Tuning a nanobody against a DUF2442 protein

Our target is a DUF2442 domain-containing protein from the bacterial family Streptomycetaceae. The site brings helices, strands and loops together, mixing charged side chains with hydrophobic patches.

Here is the target: MKVRFKGSAGMDQGVREGSDALSPGAEYTVLEVSCQADGPNRFRIEYSDSELPPLFDSRLFEILDSEFHASWELSLEWDGSLTIGPAAWSVSGFWEDFMDGDGRAVEIYRSERARMMGE

And here is the starting nanobody: EVQLVESGGGVVQPGGSLRLSCAASGFTFKYSQQYWYRQAAGIERELIARIKGRGTFYYVDSVKGRFTISRDNSENTMYLQMNSLRAEDTGLYYCAKEVTSVDFWPRKIWGQGTLVTVSS

This is the structural model for those sequences.
């Protein structure tokens, strides 16, 4: 799934200022979709070479390619949110381990990212 | 606690130059993007320049070719070289440092700003 950053017009100031991390008109690979039970839908995007993939408000983008990656699965979160993405990333504690620099979590992240980016 | 301090603002004539500095102190996150914003009176602050990594740059069209963002990683300091200044460049200039997480969109730590006045 690929998207283009179309701009932040009409968004809250926090969302607009956070979107300044993105490049105008740039195309991004969506690594994961987060559908919040009572909040905005969000796209996980690796927007820099830091290998930190935050969640962006999906309304910042236009969809260029809506095809799901072959590794994506639907997960129901404890709070009623839905996640569509690599099943390995939905394992409890995965993102905490990744942020701590755990070697196994980092390897799992990089492996799934490479598959989705055609690497 | 991370703190950002801008300096180098002042009063200049049209066509003049200034160099702004943004010094970071305290704990800082590696590999984060850094930004210059400006705010004219009565409007929302706007992004003018961004640097990421060792040399990937973004500039808004209104400053392209006149302003240059740079960073000295050994001094933990970011710079904005402003040339060919115009009256519309008058405003309060902020630096910001990105704080990135997997749980949220990138947030920013802000400096207090340094005033640039371009007048004849």
């Amino acid at each position: 799934m690929k998207v283009r950053f179309k701009g932040s017009a009409g968004m809250d100031q926090g969302v607009r200022e956070g979107s300044d991390a993105l490049s105008p008109g740039a195309e991004y690979t969506v690594l994961e979709v987060s559908c919040q039970a009572d909040g905005p839908n969000r796209f996980r995007i690796e927007y820099s070479d830091s290998e930190l993939p935050p969640l962006f408000d999906s309304r910042l983008f236009e969809i260029l390619d809506s095809e799901f990656h072959a590794s994506w699965e639907l997960s129901l979160e404890w709070d009623g949110s839905l996640t569509i993405g690599p099943a390995a990333w939905s394992v409890s504690g995965f993102w905490e381990d990744f942020m701590d620099g755990d070697g196994r979590a980092v390897e799992i992240y990089r492996s799934e990212r490479a598959r989705m980016m055609g690497e | 606690e991370v703190q950002l301090v801008e300096s180098g603002g002042g009063v200049v004539q049209p066509g003049g130059s200034l160099r702004l500095s943004c010094a970071a102190s305290g704990f800082t996150f590696k590999y984060s993007q850094q930004y210059w914003y400006r705010q004219a009176a009565g409007i929302e602050r706007e992004l003018i320049a961004r640097i990421k990594g060792r040399g990937t740059f973004y500039y808004v069209d209104s400053v392209k070719g006149r302003f240059t963002i740079s960073r000295d990683n050994s001094e933990n300091t970011m710079y904005l070289q402003m040339n060919s200044l115009r009256a519309e460049d008058t405003g309060l200039y902020y630096c910001a440092k990105e704080v990135t997480s997997v749980d949220f969109w990138p947030r920013k730590i802000w400096g207090q700003g340094t005033l640039v006045t371009v007048s004849s």

Numbering runs sequentially along each chain, without an antibody scheme. All the structures and binding outcomes here are computed, and none is measured.

The nanobody's Y35, Y37, L47 and R50 gather around the target's helical D20. Its CDR2 reaches the target loop around Y47, while CDR3 spreads across target Y47, P54 and F56, then toward R42 and R44 on a strand and W95 and M99 on a helix. Each mutant is made from, and compared with, the best design so far, which we call the baseline.

We begin with P106L in CDR3, and predicted binding is far weaker. The proline nestles among target A21, Y47, P54 and F56, whereas the leucine mutant cannot be placed reliably. Proline restricts the backbone, so this version of the loop may depend on it for shape.

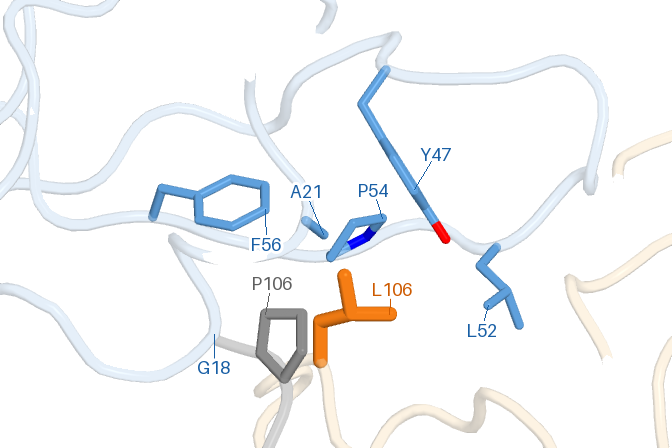
P106L is shown near target A21, Y47, P54 and F56, with the old side chain gray, the new one orange and target residues blue. Dashes in these pictures mark polar contacts in a single prediction; a bond that most other predictions lack is treated as absent in the text.

Y35H, in CDR1, is predicted to weaken binding. Tyrosine lies against target D20 and A21, but the smaller histidine only grazes D20, and binder Y58 loses target P24. The larger ring probably covers this helix better.

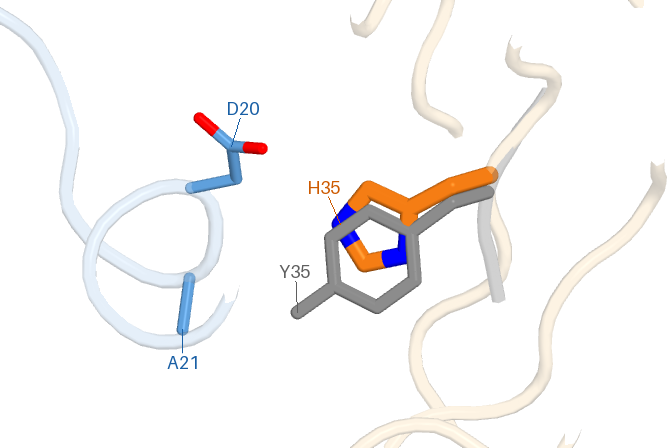
Y35H appears beside target D20 and A21.

Now take Y58V, E98F and V102Y together. Predicted affinity is much lower. In the baseline, binder Y58 touches target P24, binder E98 hydrogen-bonds to target Y47, and binder V102 meets target W95, F98 and M99. The mutant has no dependable arrangement, and we cannot yet divide the blame.

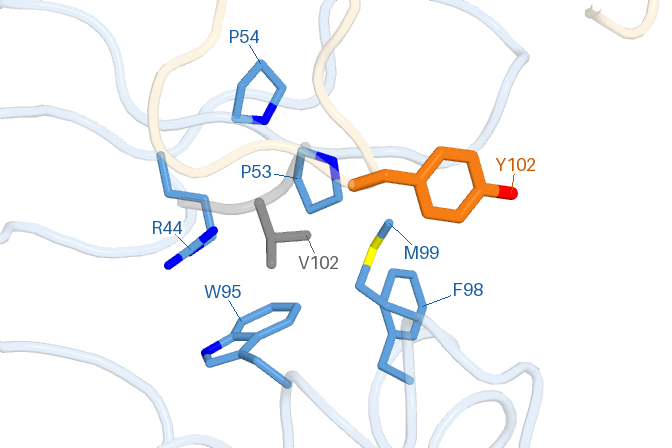
V102Y is overlaid on the baseline pose near target W95, F98 and M99.

With S101I in CDR3, the predicted effect is strongly negative. Serine only brushes target P54 and M99, yet isoleucine leaves the docking uncertain. Those light contacts do not explain so large a loss.

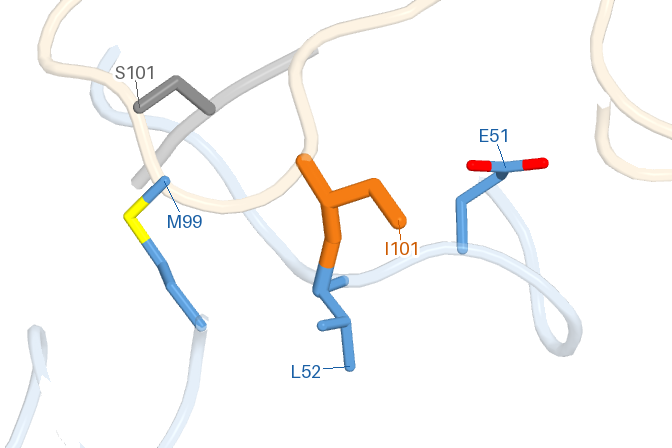
S101I is drawn with target E51, L52 and M99.

E98F alone is predicted to bind far more weakly. Phenylalanine cannot supply glutamate's hydrogen bond to target Y47, and no convincing complex emerges. This change could be enough to account for the earlier triple's loss.

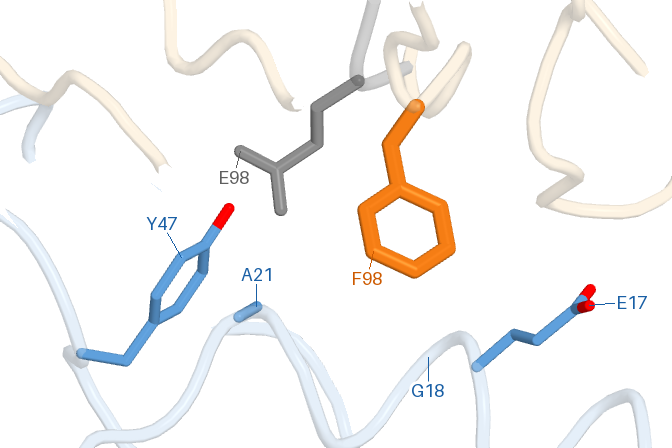
E98F is superimposed on the baseline pose near target A21 and Y47.

Next come S101W, V102D and P106E, and predicted binding is much weaker. Acids replace the valine by target W95 and the proline by target F56, and the pose becomes unreliable. Burying charge against hydrophobic patches is plausibly costly, though no change is isolated.

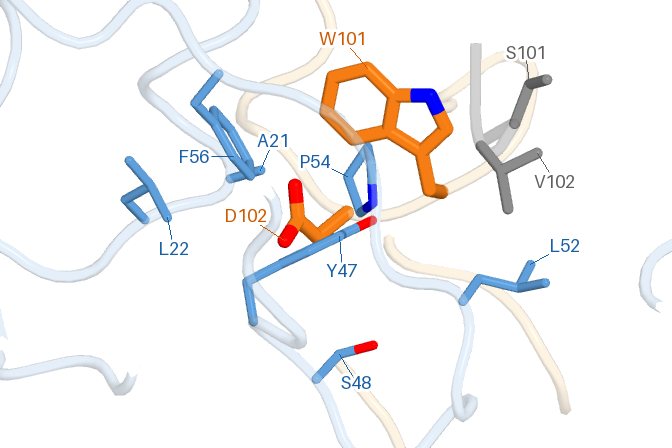
V102D and S101W are laid onto the baseline pose with target Y47, L52, P54 and F56.

K52T, in CDR2, is predicted to strengthen binding. Lysine hydrogen-bonds to the backbone of target Y47 and touches S48, while threonine just skims target D49. However, binder R54 gains a salt bridge and backbone hydrogen bond with D49, even as binder W110 loses target E17. The shorter, neutral side chain may let that arginine approach. K52T joins the baseline.

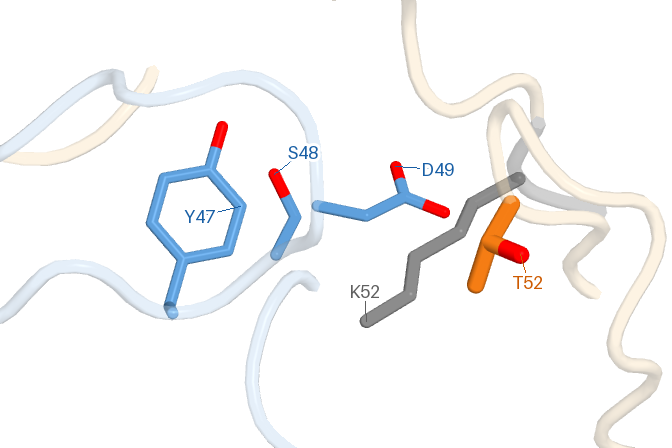
K52T sits beside target Y47, S48 and D49.

On this baseline, S101W has lower predicted affinity. Tryptophan rests against target M99, which serine hardly reaches, so added contact alone is no guarantee. Together with the isoleucine result, this suggests that the loop prefers a small residue here.

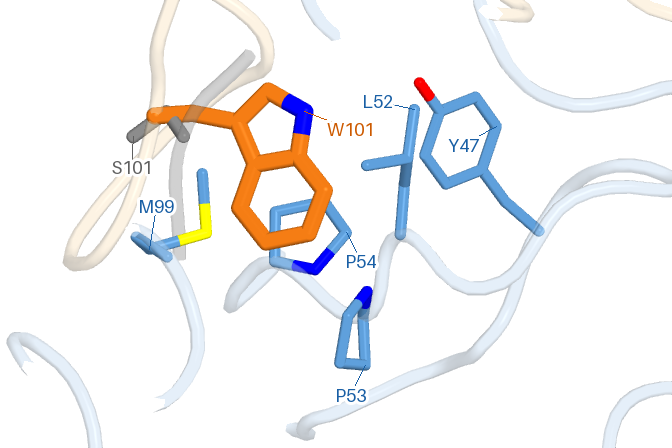
S101W is shown with target P54 and M99.

Combining R54I, V102K and D103I has a large negative predicted effect. The salt bridge to target D49 disappears. Binder K102 keeps the backbone bond to target R44 but loses valine's hydrophobic contacts, and binder I103 trades a backbone bond to target R42 for contact with M99. Any of these losses could contribute.

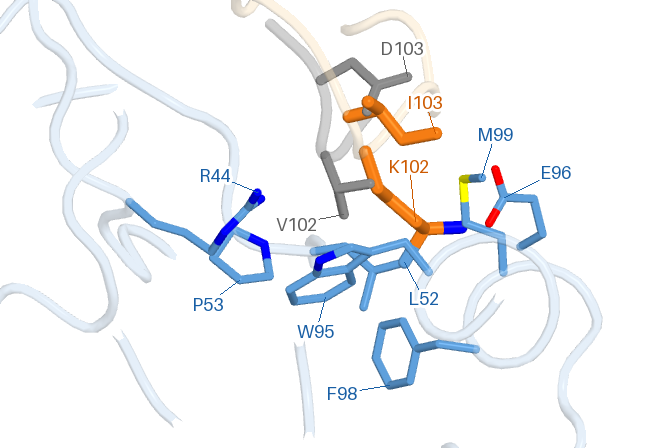
V102K and D103I appear with target R44, W95, F98 and M99.

The mutant carrying R50H, Y58L and P106S is predicted to bind much more weakly. Binder R50 normally hydrogen-bonds to target S23 and the backbones of D20 and L22, a network histidine may be too short to reach. But the residues facing target P24 and F56 change too, and no trustworthy pose separates the effects.

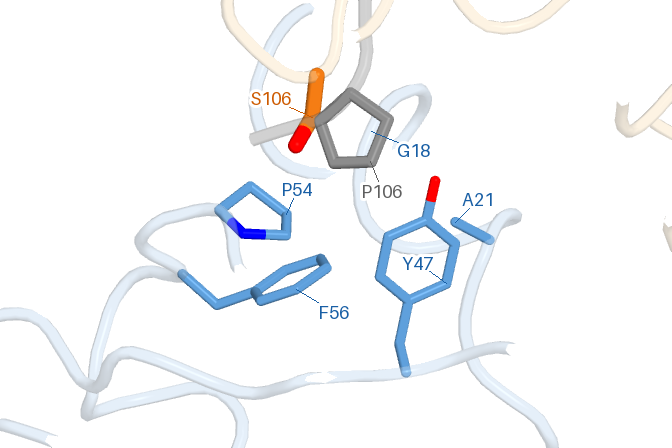
P106S is overlaid on the baseline pose near target Y47, P54 and F56.

For E98L, predicted binding is weaker. Leucine still leans against target Y47 but cannot hydrogen-bond to it. CDR1 gains bonds to target S50 and E51, while bonds to target D49 and G14 are lost. Since phenylalanine also fares poorly, position 98 seems to need a hydrogen-bond acceptor.

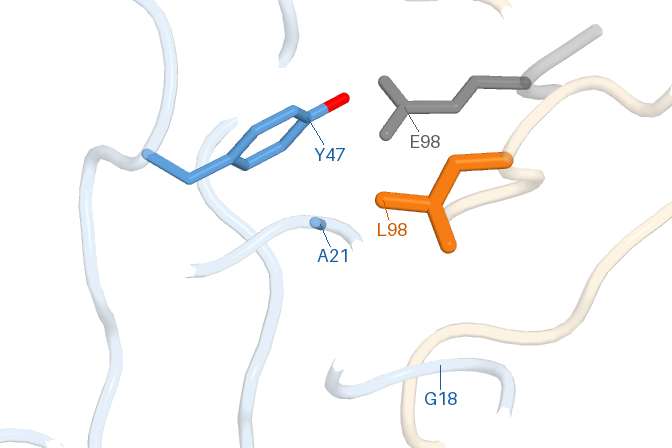
E98L is drawn with target G18, A21 and Y47.

Y35R, Y58F and S101R together lower predicted affinity sharply. Arginine might seem a match for target D20, but it replaces a ring that covers the helix, and another large residue enters binder position 101. With the complex poorly defined, these remain possible causes only.

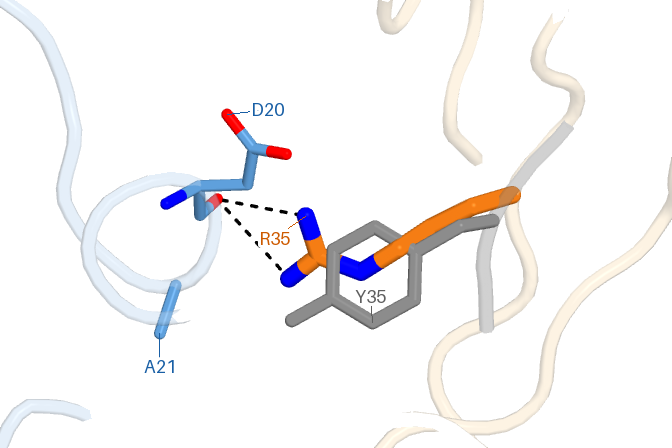
Y35R appears next to target D20 and A21.

What about E98F, F104I and P106F? The predicted effect is strongly negative. Binder F104 has only glancing contact with target R42, P54 and L55, while the other changes remove the proline and the acid facing target Y47. No pose is reliable, as with E98F alone.

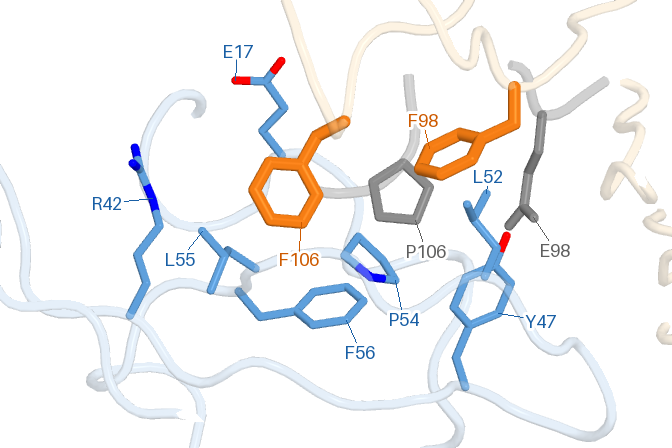
P106F and E98F are shown among target Y47, P54 and F56.

Now consider E98D, W105T and P106L. This mutant is predicted to bind far more tightly. Aspartate retains the hydrogen bond to target Y47. Threonine gives up tryptophan's contacts around target G14, V15 and F56, and hydrogen-bonds to target R42. Leucine covers target Y47, P54 and F56.

Meanwhile, the backbone pairing with target L55 passes from binder position 105 to F104, which settles against target R44 and P54, and binder V102 releases target R44 and W95. The loop appears to shift its register, which may explain why leucine is accommodated here despite its earlier result. No single change earns the credit, and all three enter the baseline.

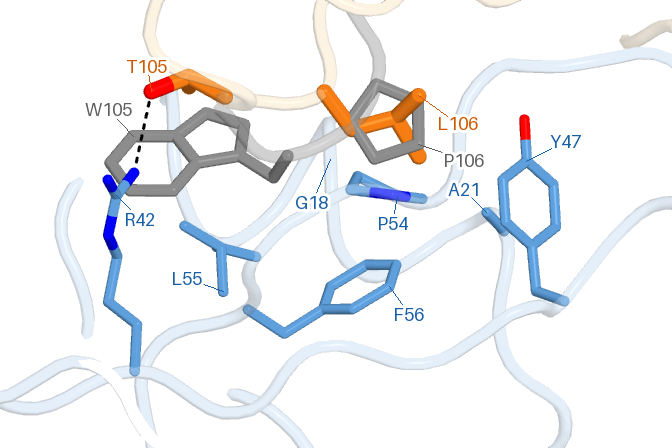
P106L and W105T appear with target R42, Y47, P54, L55 and F56.

R54H leaves predicted affinity about the same. A hydrogen bond to target D49 replaces the salt bridge, so either polar contact seems to serve. The baseline keeps arginine.

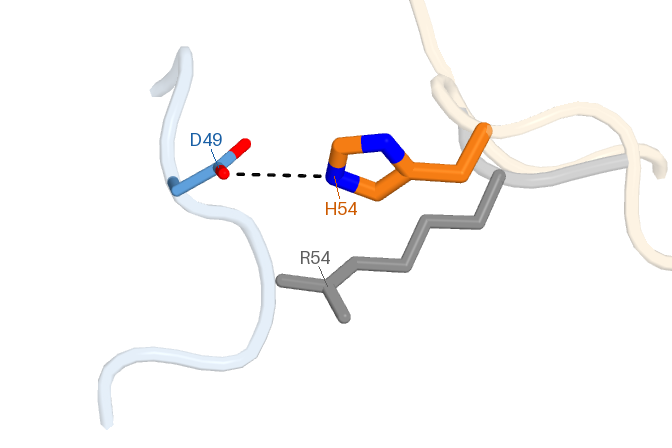
R54H is drawn beside target D49.

With Y31G, G53P and F104M, predicted binding is weaker. Glycine loses a faint contact with target S50, which the new proline now touches. Methionine keeps the backbone pairing with target L55 and contact with W95 and M99, but loses target R44 and P54. Despite new polar contacts elsewhere, the salt bridge to target D49 and a backbone bond to R42 also go, so the cause may be shared.

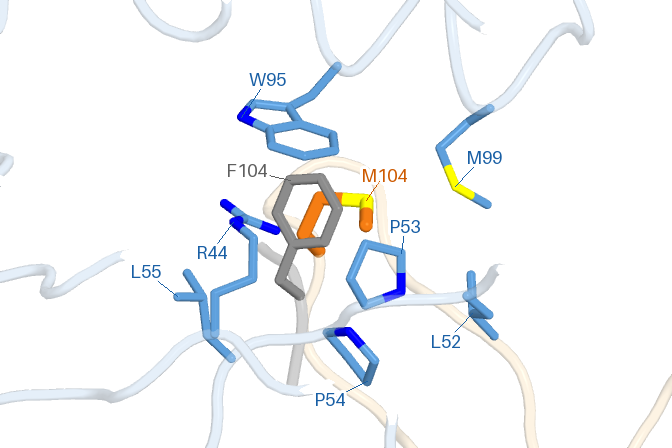
F104M is shown among target R44, P54, L55, W95 and M99.

Y31F, Y35D and D98R are predicted to weaken binding greatly. They put an acid beside target D20 and reverse the charge of the residue bonded to target Y47. Repulsion and a lost acceptor are reasonable guesses, but the docking is too uncertain to tell.

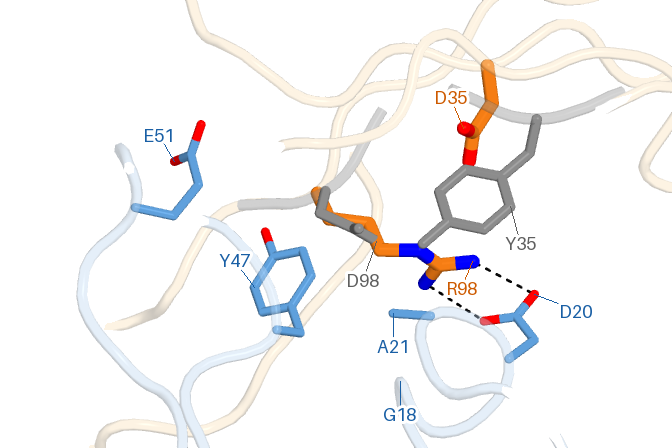
D98R and Y35D appear with target D20, A21 and Y47.

For F104K, predicted affinity is far lower. Lysine keeps the backbone pairing with target L55 and forms a salt bridge with target E96, but abandons the ring's contacts with target R44, P54, W95 and M99. Bonds to target R42 and E17 vanish too. The charge pair apparently cannot replace a well-filled hydrophobic patch.

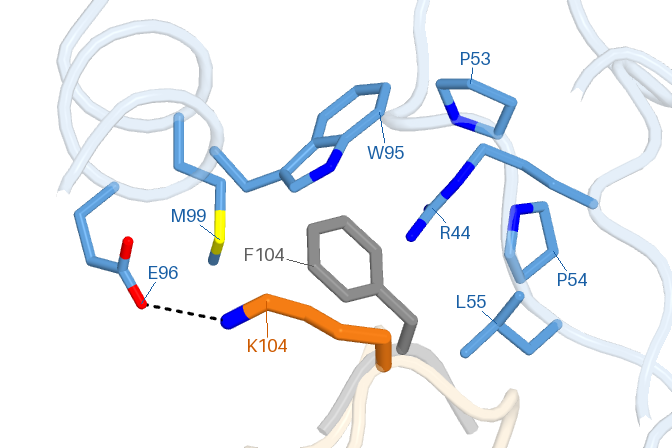
F104K is drawn with target L55, W95, E96 and M99.

Y31K, Y35R and F104L give much weaker predicted binding. Aromatic rings are removed beside target S50, D20 and W95, and no dependable complex results. This fits the earlier losses at binder positions 35 and 104 without isolating either.

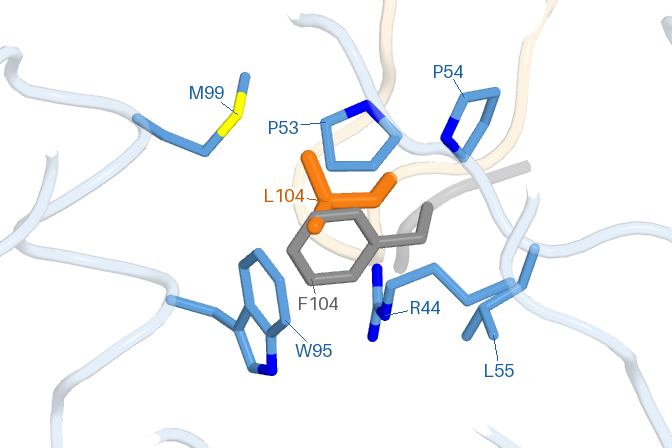
F104L is shown near target P54, L55, W95 and M99.

The best design overall therefore carries K52T, E98D, W105T and P106L. Its interface is modelled with confidence, and it is predicted to bind far more tightly than the start.

Here is its sequence: EVQLVESGGGVVQPGGSLRLSCAASGFTFKYSQQYWYRQAAGIERELIARITGRGTFYYVDSVKGRFTISRDNSENTMYLQMNSLRAEDTGLYYCAKDVTSVDFTLRKIWGQGTLVTVSS

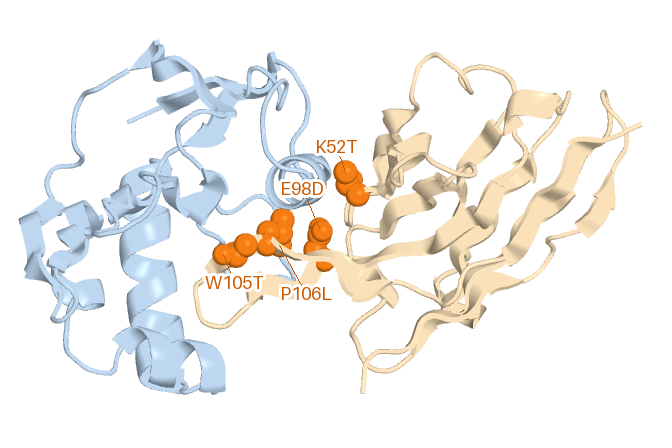
The whole final complex shows the target in pale blue, the binder in pale orange and the changed side chains as orange spheres.

So what does this target want? Around its D20 helix, the predictions favor keeping the binder's tyrosine at 35, alongside the hydrogen-bonding Y37 and R50. Near target D49, they favor threonine over lysine at binder position 52, with a polar partner, arginine or histidine, at 54.

In CDR3, they favor an acid at 98 to accept a hydrogen bond from target Y47, a small serine at 101, and phenylalanine at 104 against target P54, W95 and M99. Threonine at 105, bonding to target R42, and leucine at 106, covering target Y47 and F56, are favored as a package with aspartate at 98. The predictions argue against hydrophobic residues at 98, bulk at 101, lysine at 104, and exchanging proline 106 for leucine while the rest of the loop stays as it began.